The target was a DUF192 domain-containing protein from Acidobacteriota, possibly a single domain of it: MIPFLLAVVLAGQAATPTCVLPDNTVVSLELAVTDEQKAVGLMFRDVLPPNHGMLFLFDREDYLPFWMKNTLIPLDFIWLDASGTVVDVKASVPPCKLDPCPSYKPSRPARAVLELAAGQAAAHGVKPGVRLTFTAVPGYPVAGEGRR

The starting design was a 66-residue minibinder: QEFDFEKFFKKMEKKKGITPDEMEKEFEKELEKLKVDEDYLYEYYIKYNIEMNKFMKKMNGEAPYV

The site on the target included a helical stretch (D35, E36, A39, V40) and loops bearing M43, F44, P65 to T71, and D99 to K105. The binder's helix 3 lay along the helical stretch, helix 2 approached target K69 and D99, and the C-terminal loop paired its backbone with target P65 and W67. All structures and binding effects described here were computed, not observed.

## Mutant 1: helices 2 and 3

In the presence of D21->N + Y42->P, predicted binding appeared enhanced over the starting design. Binder D21 had sat against target D99, one negative charge beside another. Neutral N21 instead packed on target P100 and hydrogen-bonded to the C101 backbone, while binder P42 settled on target F44, which the tyrosine had only grazed. Relief of repulsion and closer packing may both have helped. This mutant became the current lead.

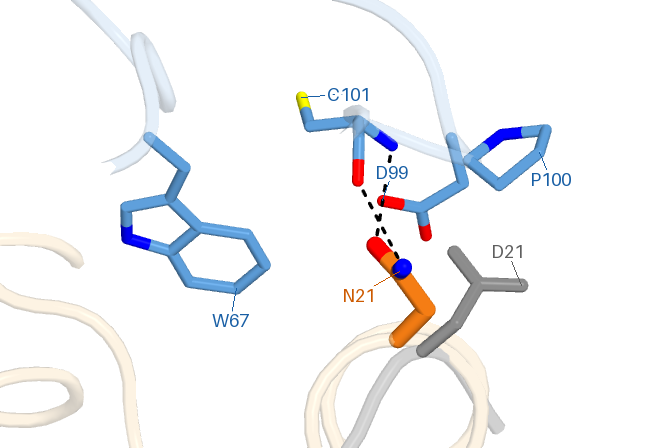
D21->N near target D99, P100 and C101, with the old binder laid onto the new pose (old side chain gray, new orange, target residues blue). Each close-up shows one of several predicted models, with close polar atoms joined by dashes; the text follows the consensus of the predictions, so the two can differ.

## Mutant 2: helix 3 and the C-terminal loop

The I46->M + P64->I mutant's predicted affinity increased. Flexible M46 kept the binder's contacts with target V40 and F44 and also reached M43. Binder I64 covered target P65, F66 and W67, as proline had, and extended to S103. Wider nonpolar coverage plausibly outweighed the loss of a salt bridge between binder E62 and target K105. Both swaps were carried forward.

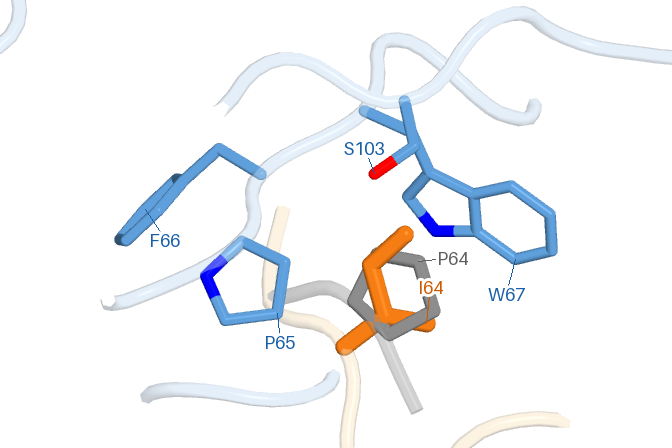
P64->I beside target P65, F66, W67 and S103.

## Mutant 3: positions 50 and 64

With I50->T + I64->V, modelled binding got far worse than in the current lead. Binder T50 still touched target E36 but lost V40, and V64 gave up target P65 and S103. Both side chains were smaller, and threonine more polar, so the interface was probably underfilled in two places. Mutant 2 remained the current lead.

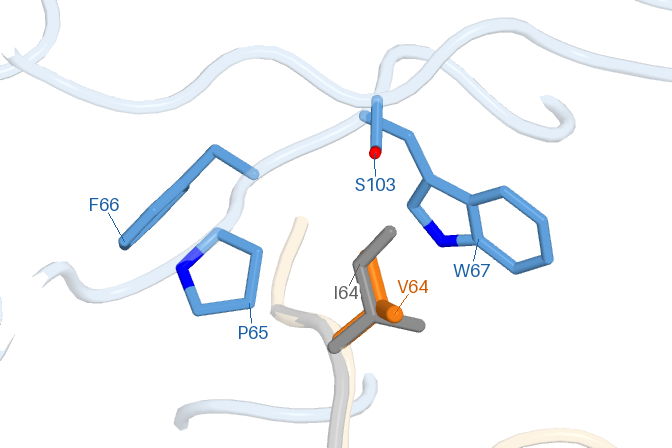
I64->V beside target P65, F66, W67 and S103.

## Mutant 4: positions 49 and 64

N49->L + I64->F left the binder's predicted hold far looser. No reliable bound arrangement emerged, so the new contacts were unknown. Leucine could not supply the hydrogen bond from binder N49 to the target A39 backbone, and phenylalanine may have been too bulky for the space I64 filled. Neither swap was kept.

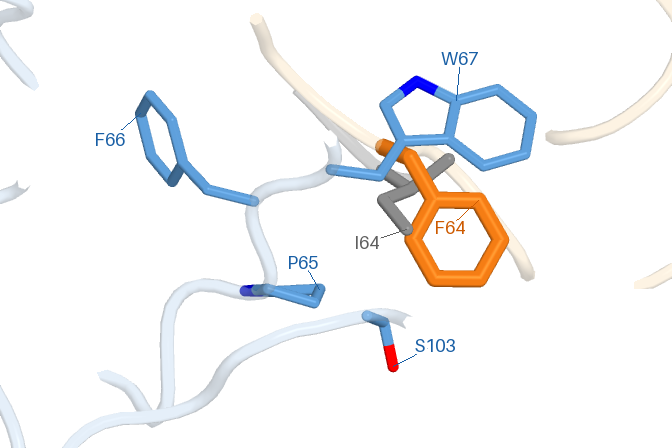
I64->F with target P65, F66, W67 and S103.

## Mutant 5: positions 20, 24 and 49

Introduced together, P20->H + E24->M + N49->Q improved the computed affinity. All three new binder residues engaged target W67. H20 packed against it, where proline had made no lasting contact. M24 lay on W67 and K69, giving up the glutamate's salt bridge to K69 but also its repulsion from D99. The longer Q49 traded the hydrogen bond to the target A39 backbone for one to W67, while packing on A39 and M43.

Binder E28 took over the bridge to target K69, though it too lay near D99, and binder K54 lost its bridge to target E36. Surrounding the large tryptophan ring was a likely source of the gain, but no swap could be credited alone. This mutant became the current lead.

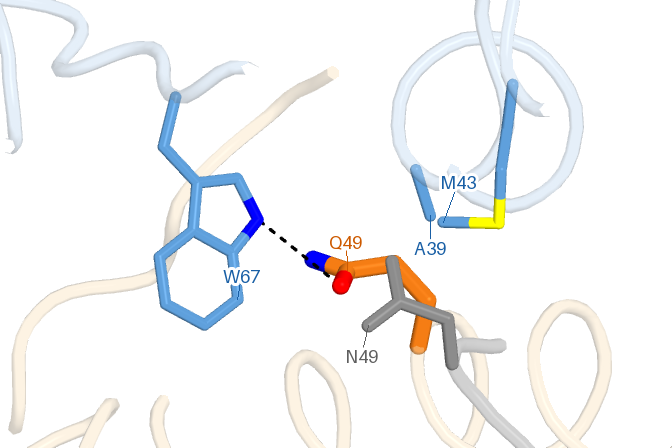
N49->Q among target A39, M43 and W67.

## Mutant 6: positions 63 and 66

With A63->P + V66->N present, predicted binding appeared essentially unaffected. Binder residue 63 only brushed target P65 in either form. N66 retained the valine's packing on target M43 and added hydrogen bonds to T71 and the K38 and K69 backbones. These may merely have repaid the cost of taking an amide out of water. The current lead was unchanged.

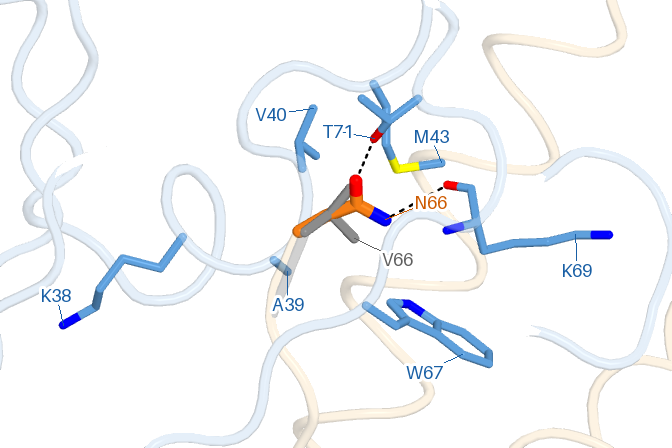
V66->N near target K38, M43, K69 and T71.

## Mutant 7: positions 47 and 66

The K47->Q + V66->N mutant's computed affinity was roughly maintained. Binder residue 47 made no persistent target contact before or after. N66 formed the same hydrogen bonds as in mutant 6 and others to target W67, yet the richer network brought no evident advantage. The swaps were not adopted.

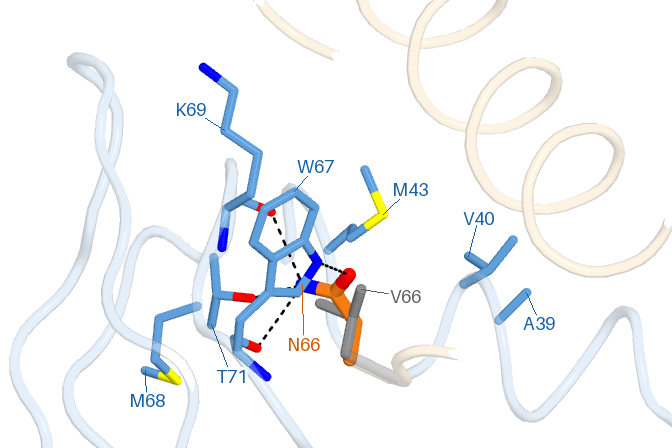
V66->N near target M43, W67, K69 and T71.

## Mutant 8: positions 49 and 57

For Q49->E + K57->L, predicted binding got far worse, and no dependable complex was obtained. Glutamate put a charge where neutral binder Q49 had packed on target A39 and M43, and leucine could not replace the salt bridge from binder K57 to target D35. Either change could have been costly, and both were dropped.

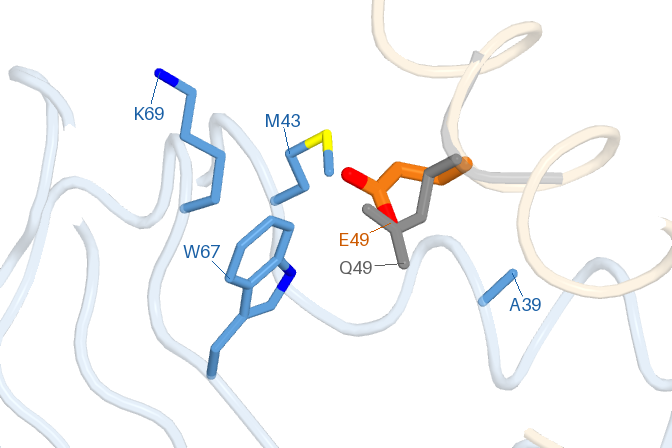
Q49->E near target A39, M43 and W67, with the mutant laid onto the earlier design's pose.

## Mutant 9: positions 53 and 63

N53->A + A63->E left the modelled grip far looser than the current lead's. Binder residue 53 scarcely met target A39 in either form, and E63 gained a salt bridge to target R60. Binder Q49 lost its hydrogen bond to target W67, and binder E62, which had been touching target P65 and K105, lost both. These changes did not clearly account for so large a fall. The mutant was discarded.

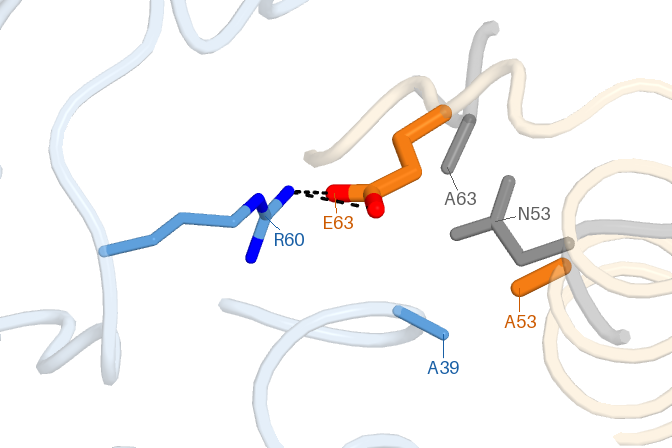
N53->A + A63->E with target A39 and R60.

## Mutant 10: positions 59 and 66

M59->Q + V66->N gave a predicted affinity that was about conserved. Binder residue 59 stayed clear of the target, while N66 again hydrogen-bonded to target T71 and nearby backbone. The binder's Q49 and E62 contacts lost in mutant 9 disappeared here too, suggesting that their loss alone had not caused that decline. The current lead stood.

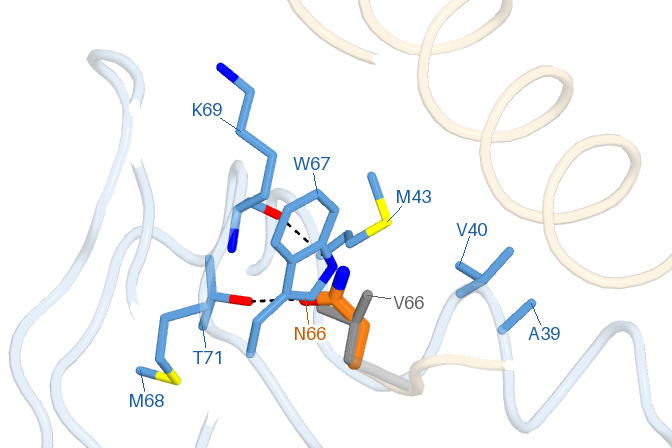
V66->N beside target M43, K69 and T71.

## Mutant 11: positions 41 and 66

In the presence of L41->K + V66->N, computed binding appeared little changed. Neither residue at binder position 41 held a target contact. N66 packed on target M43 and hydrogen-bonded to W67, T71 and the K69 backbone. Across these different pairings, asparagine seemed interchangeable with valine, and the current lead was retained.

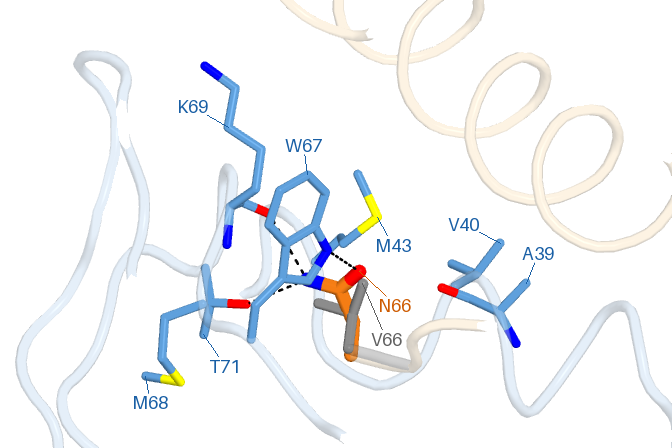
V66->N among target M43, W67, K69 and T71.

## Mutant 12: positions 57 and 63

The K57->R + A63->V mutant's predicted affinity held about level. Binder R57 preserved the salt bridge to target D35 and added some packing there, so either positive side chain appeared to serve. Binder V63, like alanine, only skimmed target P65. Neither swap was carried forward.

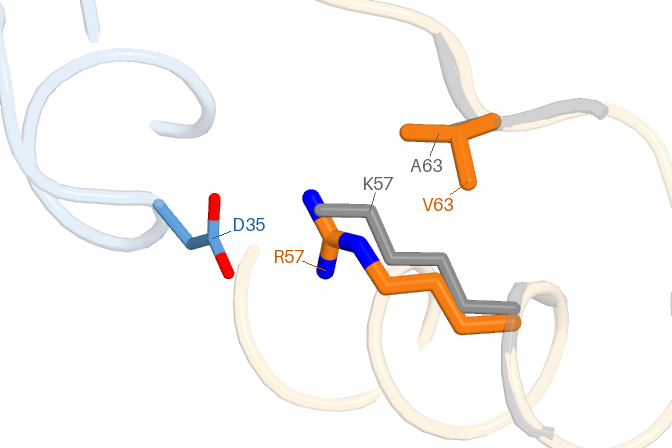
K57->R + A63->V, shown with target D35.

## Mutant 13: positions 28 and 42

When it came to E28->Q + P42->Y, modelled binding got worse. Binder Q28 replaced repulsion from target D99 with a hydrogen bond, but forfeited the salt bridge to K69. Binder Y42 still packed on target F44. The bridge may have been worth more than the repulsion cost, or proline may have suited helix 3 better. The current lead kept E28 and P42.

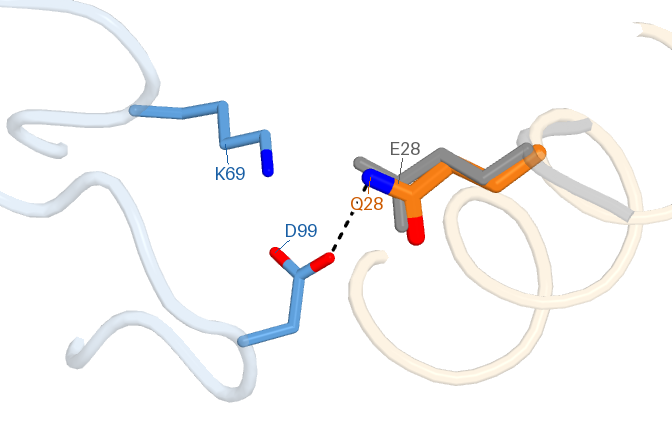
E28->Q near target K69 and D99.

## Mutant 14: positions 64 and 66

I64->V + V66->I loosened the binder's predicted hold. Binder V64 again fell short of target S103, while I66 added target V40 and W67 to its M43 contact. Both mutants carrying V64 had now declined, consistent with a need for isoleucine's reach, although crowding by I66 could not be excluded. The pair was set aside.

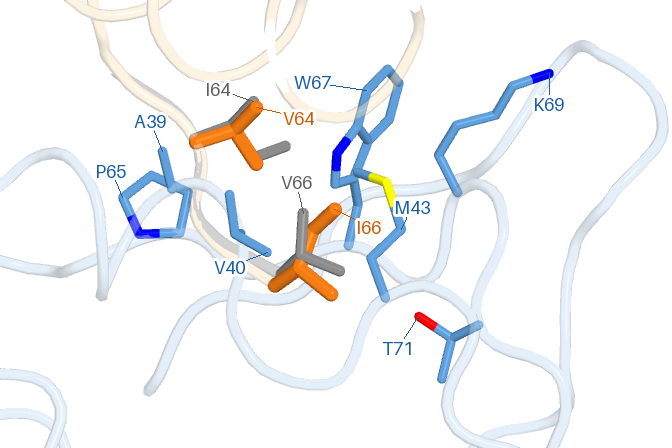
I64->V + V66->I near target V40, M43, P65 and W67.

## Mutant 15: positions 21 and 64

Introducing N21->D + I64->L compromised the computed affinity. Binder D21 restored the repulsion from target D99 and lacked the hydrogen bond to C101, and neighboring H20 came off target W67. Binder L64, the same size as isoleucine but branched differently, lost target F66 and S103. Charge and shape were both plausible causes, and the current lead stayed.

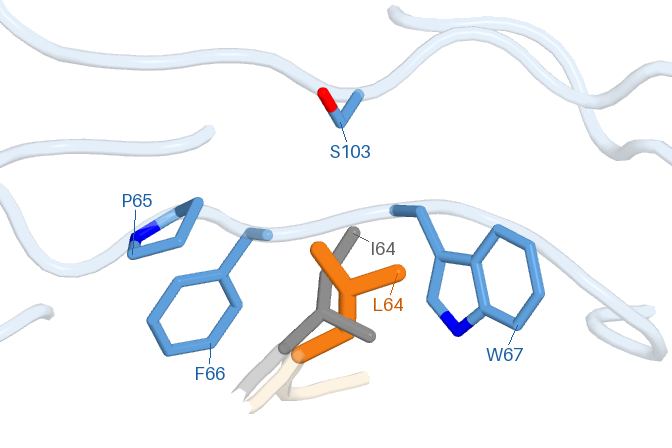
I64->L beside target P65, F66, W67 and S103.

## Mutant 16: positions 21 and 42

With N21->H + P42->R, predicted binding appeared diminished. Binder H21 packed on target D99 and P100 but made no hydrogen bond to C101, and R42 still lay on target F44. Binder K54 regained its bridge to target E36 as E62 lost its bridge to K105. As in mutant 15, the decline accompanied loss of the C101 bond, though removing the proline may also have mattered. Neither swap was kept.

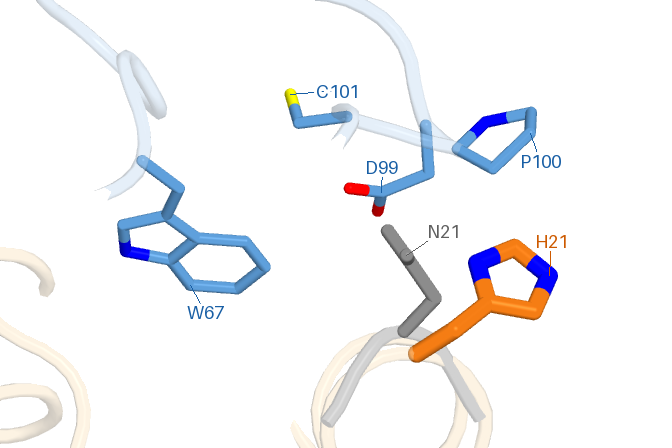
N21->H near target D99, P100 and C101.

## Mutant 17: positions 46 and 65

The M46->L + Y65->M mutant's modelled affinity decreased. Binder L46 touched target V40, M43 and F44. Binder M65 kept the backbone pairing and the packing on target K38, F58 and F66, and added target L64 and P65. The contacts thus offered no explanation, although a rigid aromatic ring may have suited target F58 and F66 better than a flexible chain. The current lead was unchanged.

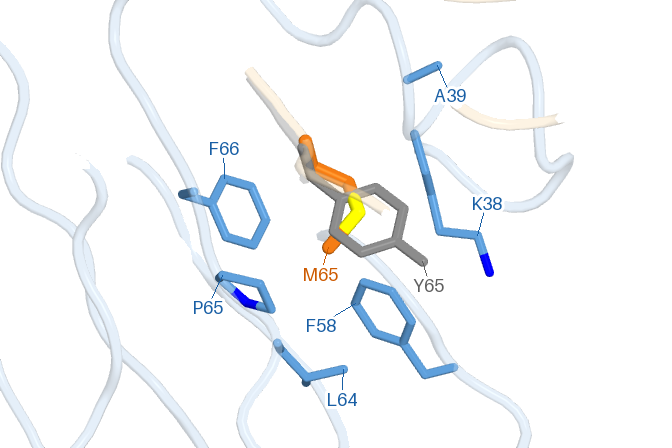
Y65->M among target K38, F58, L64, P65 and F66.

## Mutant 18: positions 64 and 66

For I64->Q + V66->W, predicted binding got far worse, with no trustworthy placement of the binder. Glutamine was a polar substitute for an isoleucine that had covered target P65, F66 and W67, and tryptophan was much larger than the valine beside target M43. Either mismatch could have dislodged the binder's loop. Both swaps were dropped.

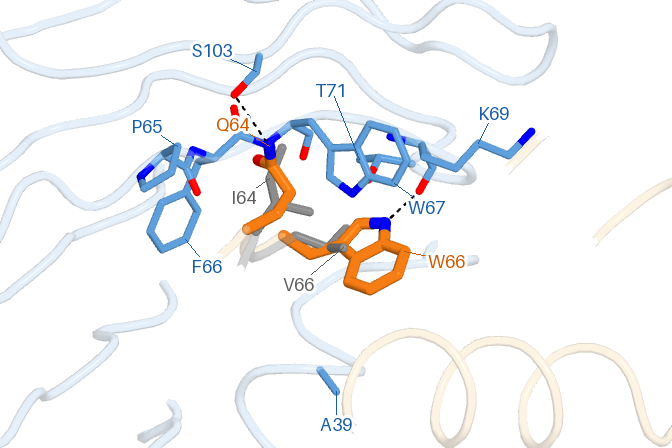
I64->Q + V66->W with target P65, F66, W67 and K69.

## Mutant 19: positions 50 and 66

I50->L + V66->W left the computed hold far looser. Binder L50 exchanged target V40 for D35 and A39. W66 left target M43, packing on W67 and hydrogen-bonding to the K69 backbone. Binder M46 also lost target F44, and Q49 its bond to W67. The tryptophan may have displaced the binder, though both substitutes tried for I50 had also lost target V40. The mutant was not retained.

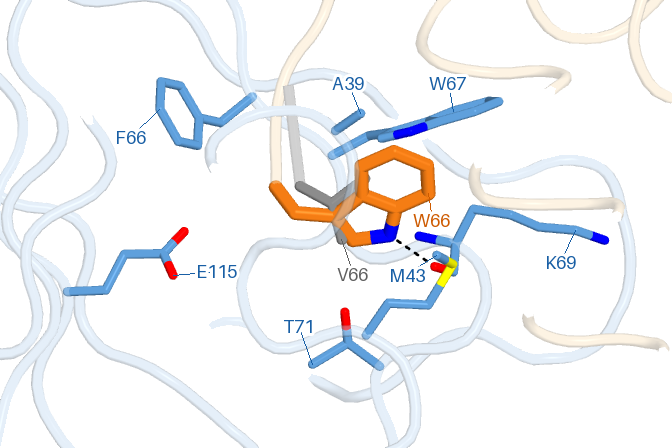
V66->W near target M43, W67 and K69.

## The final design

The best design overall was mutant 5, predicted to bind far better than the starting design, with a confidently modelled interface. It carried P20->H + D21->N + E24->M + Y42->P + I46->M + N49->Q + P64->I.

Its sequence was: QEFDFEKFFKKMEKKKGITHNEMMKEFEKELEKLKVDEDYLPEYYMKYQIEMNKFMKKMNGEAIYV

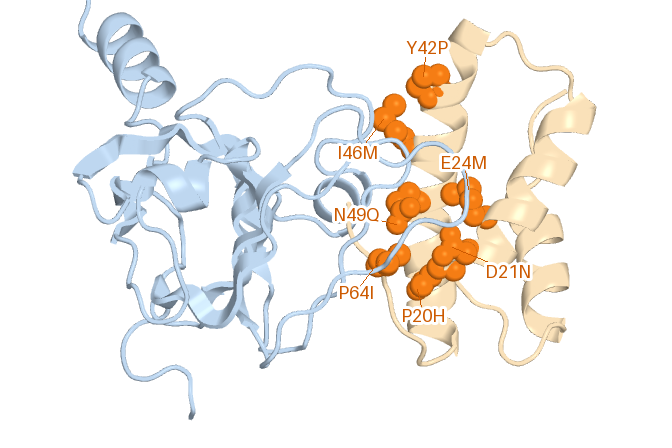
The whole final complex, with the target pale blue, the binder pale orange and side chains that differ from the start as orange spheres.

The predictions favored a binder that enclosed target W67 with H20, M24, a neutral amide at 49 and isoleucine at 64, while Y65 packed on target F58 and F66 and paired with the target backbone. They favored nonpolar P42, M46 and I50 over target V40 and F44. Around this core they preferred N21 for the target C101 backbone, E28 for target K69, and lysine or arginine at 57 for target D35. Binder position 66 accepted a compact valine or asparagine, and positions 41, 47 and 59 tolerated the swaps tried.

Since swaps always came in groups, the cautions were inferences. The predictions disfavored an acid at binder position 21, leucine or glutamate at 49, tryptophan at 66, and every replacement tried for I50 or I64. Extra hydrogen bonds or contacts did not by themselves raise predicted affinity.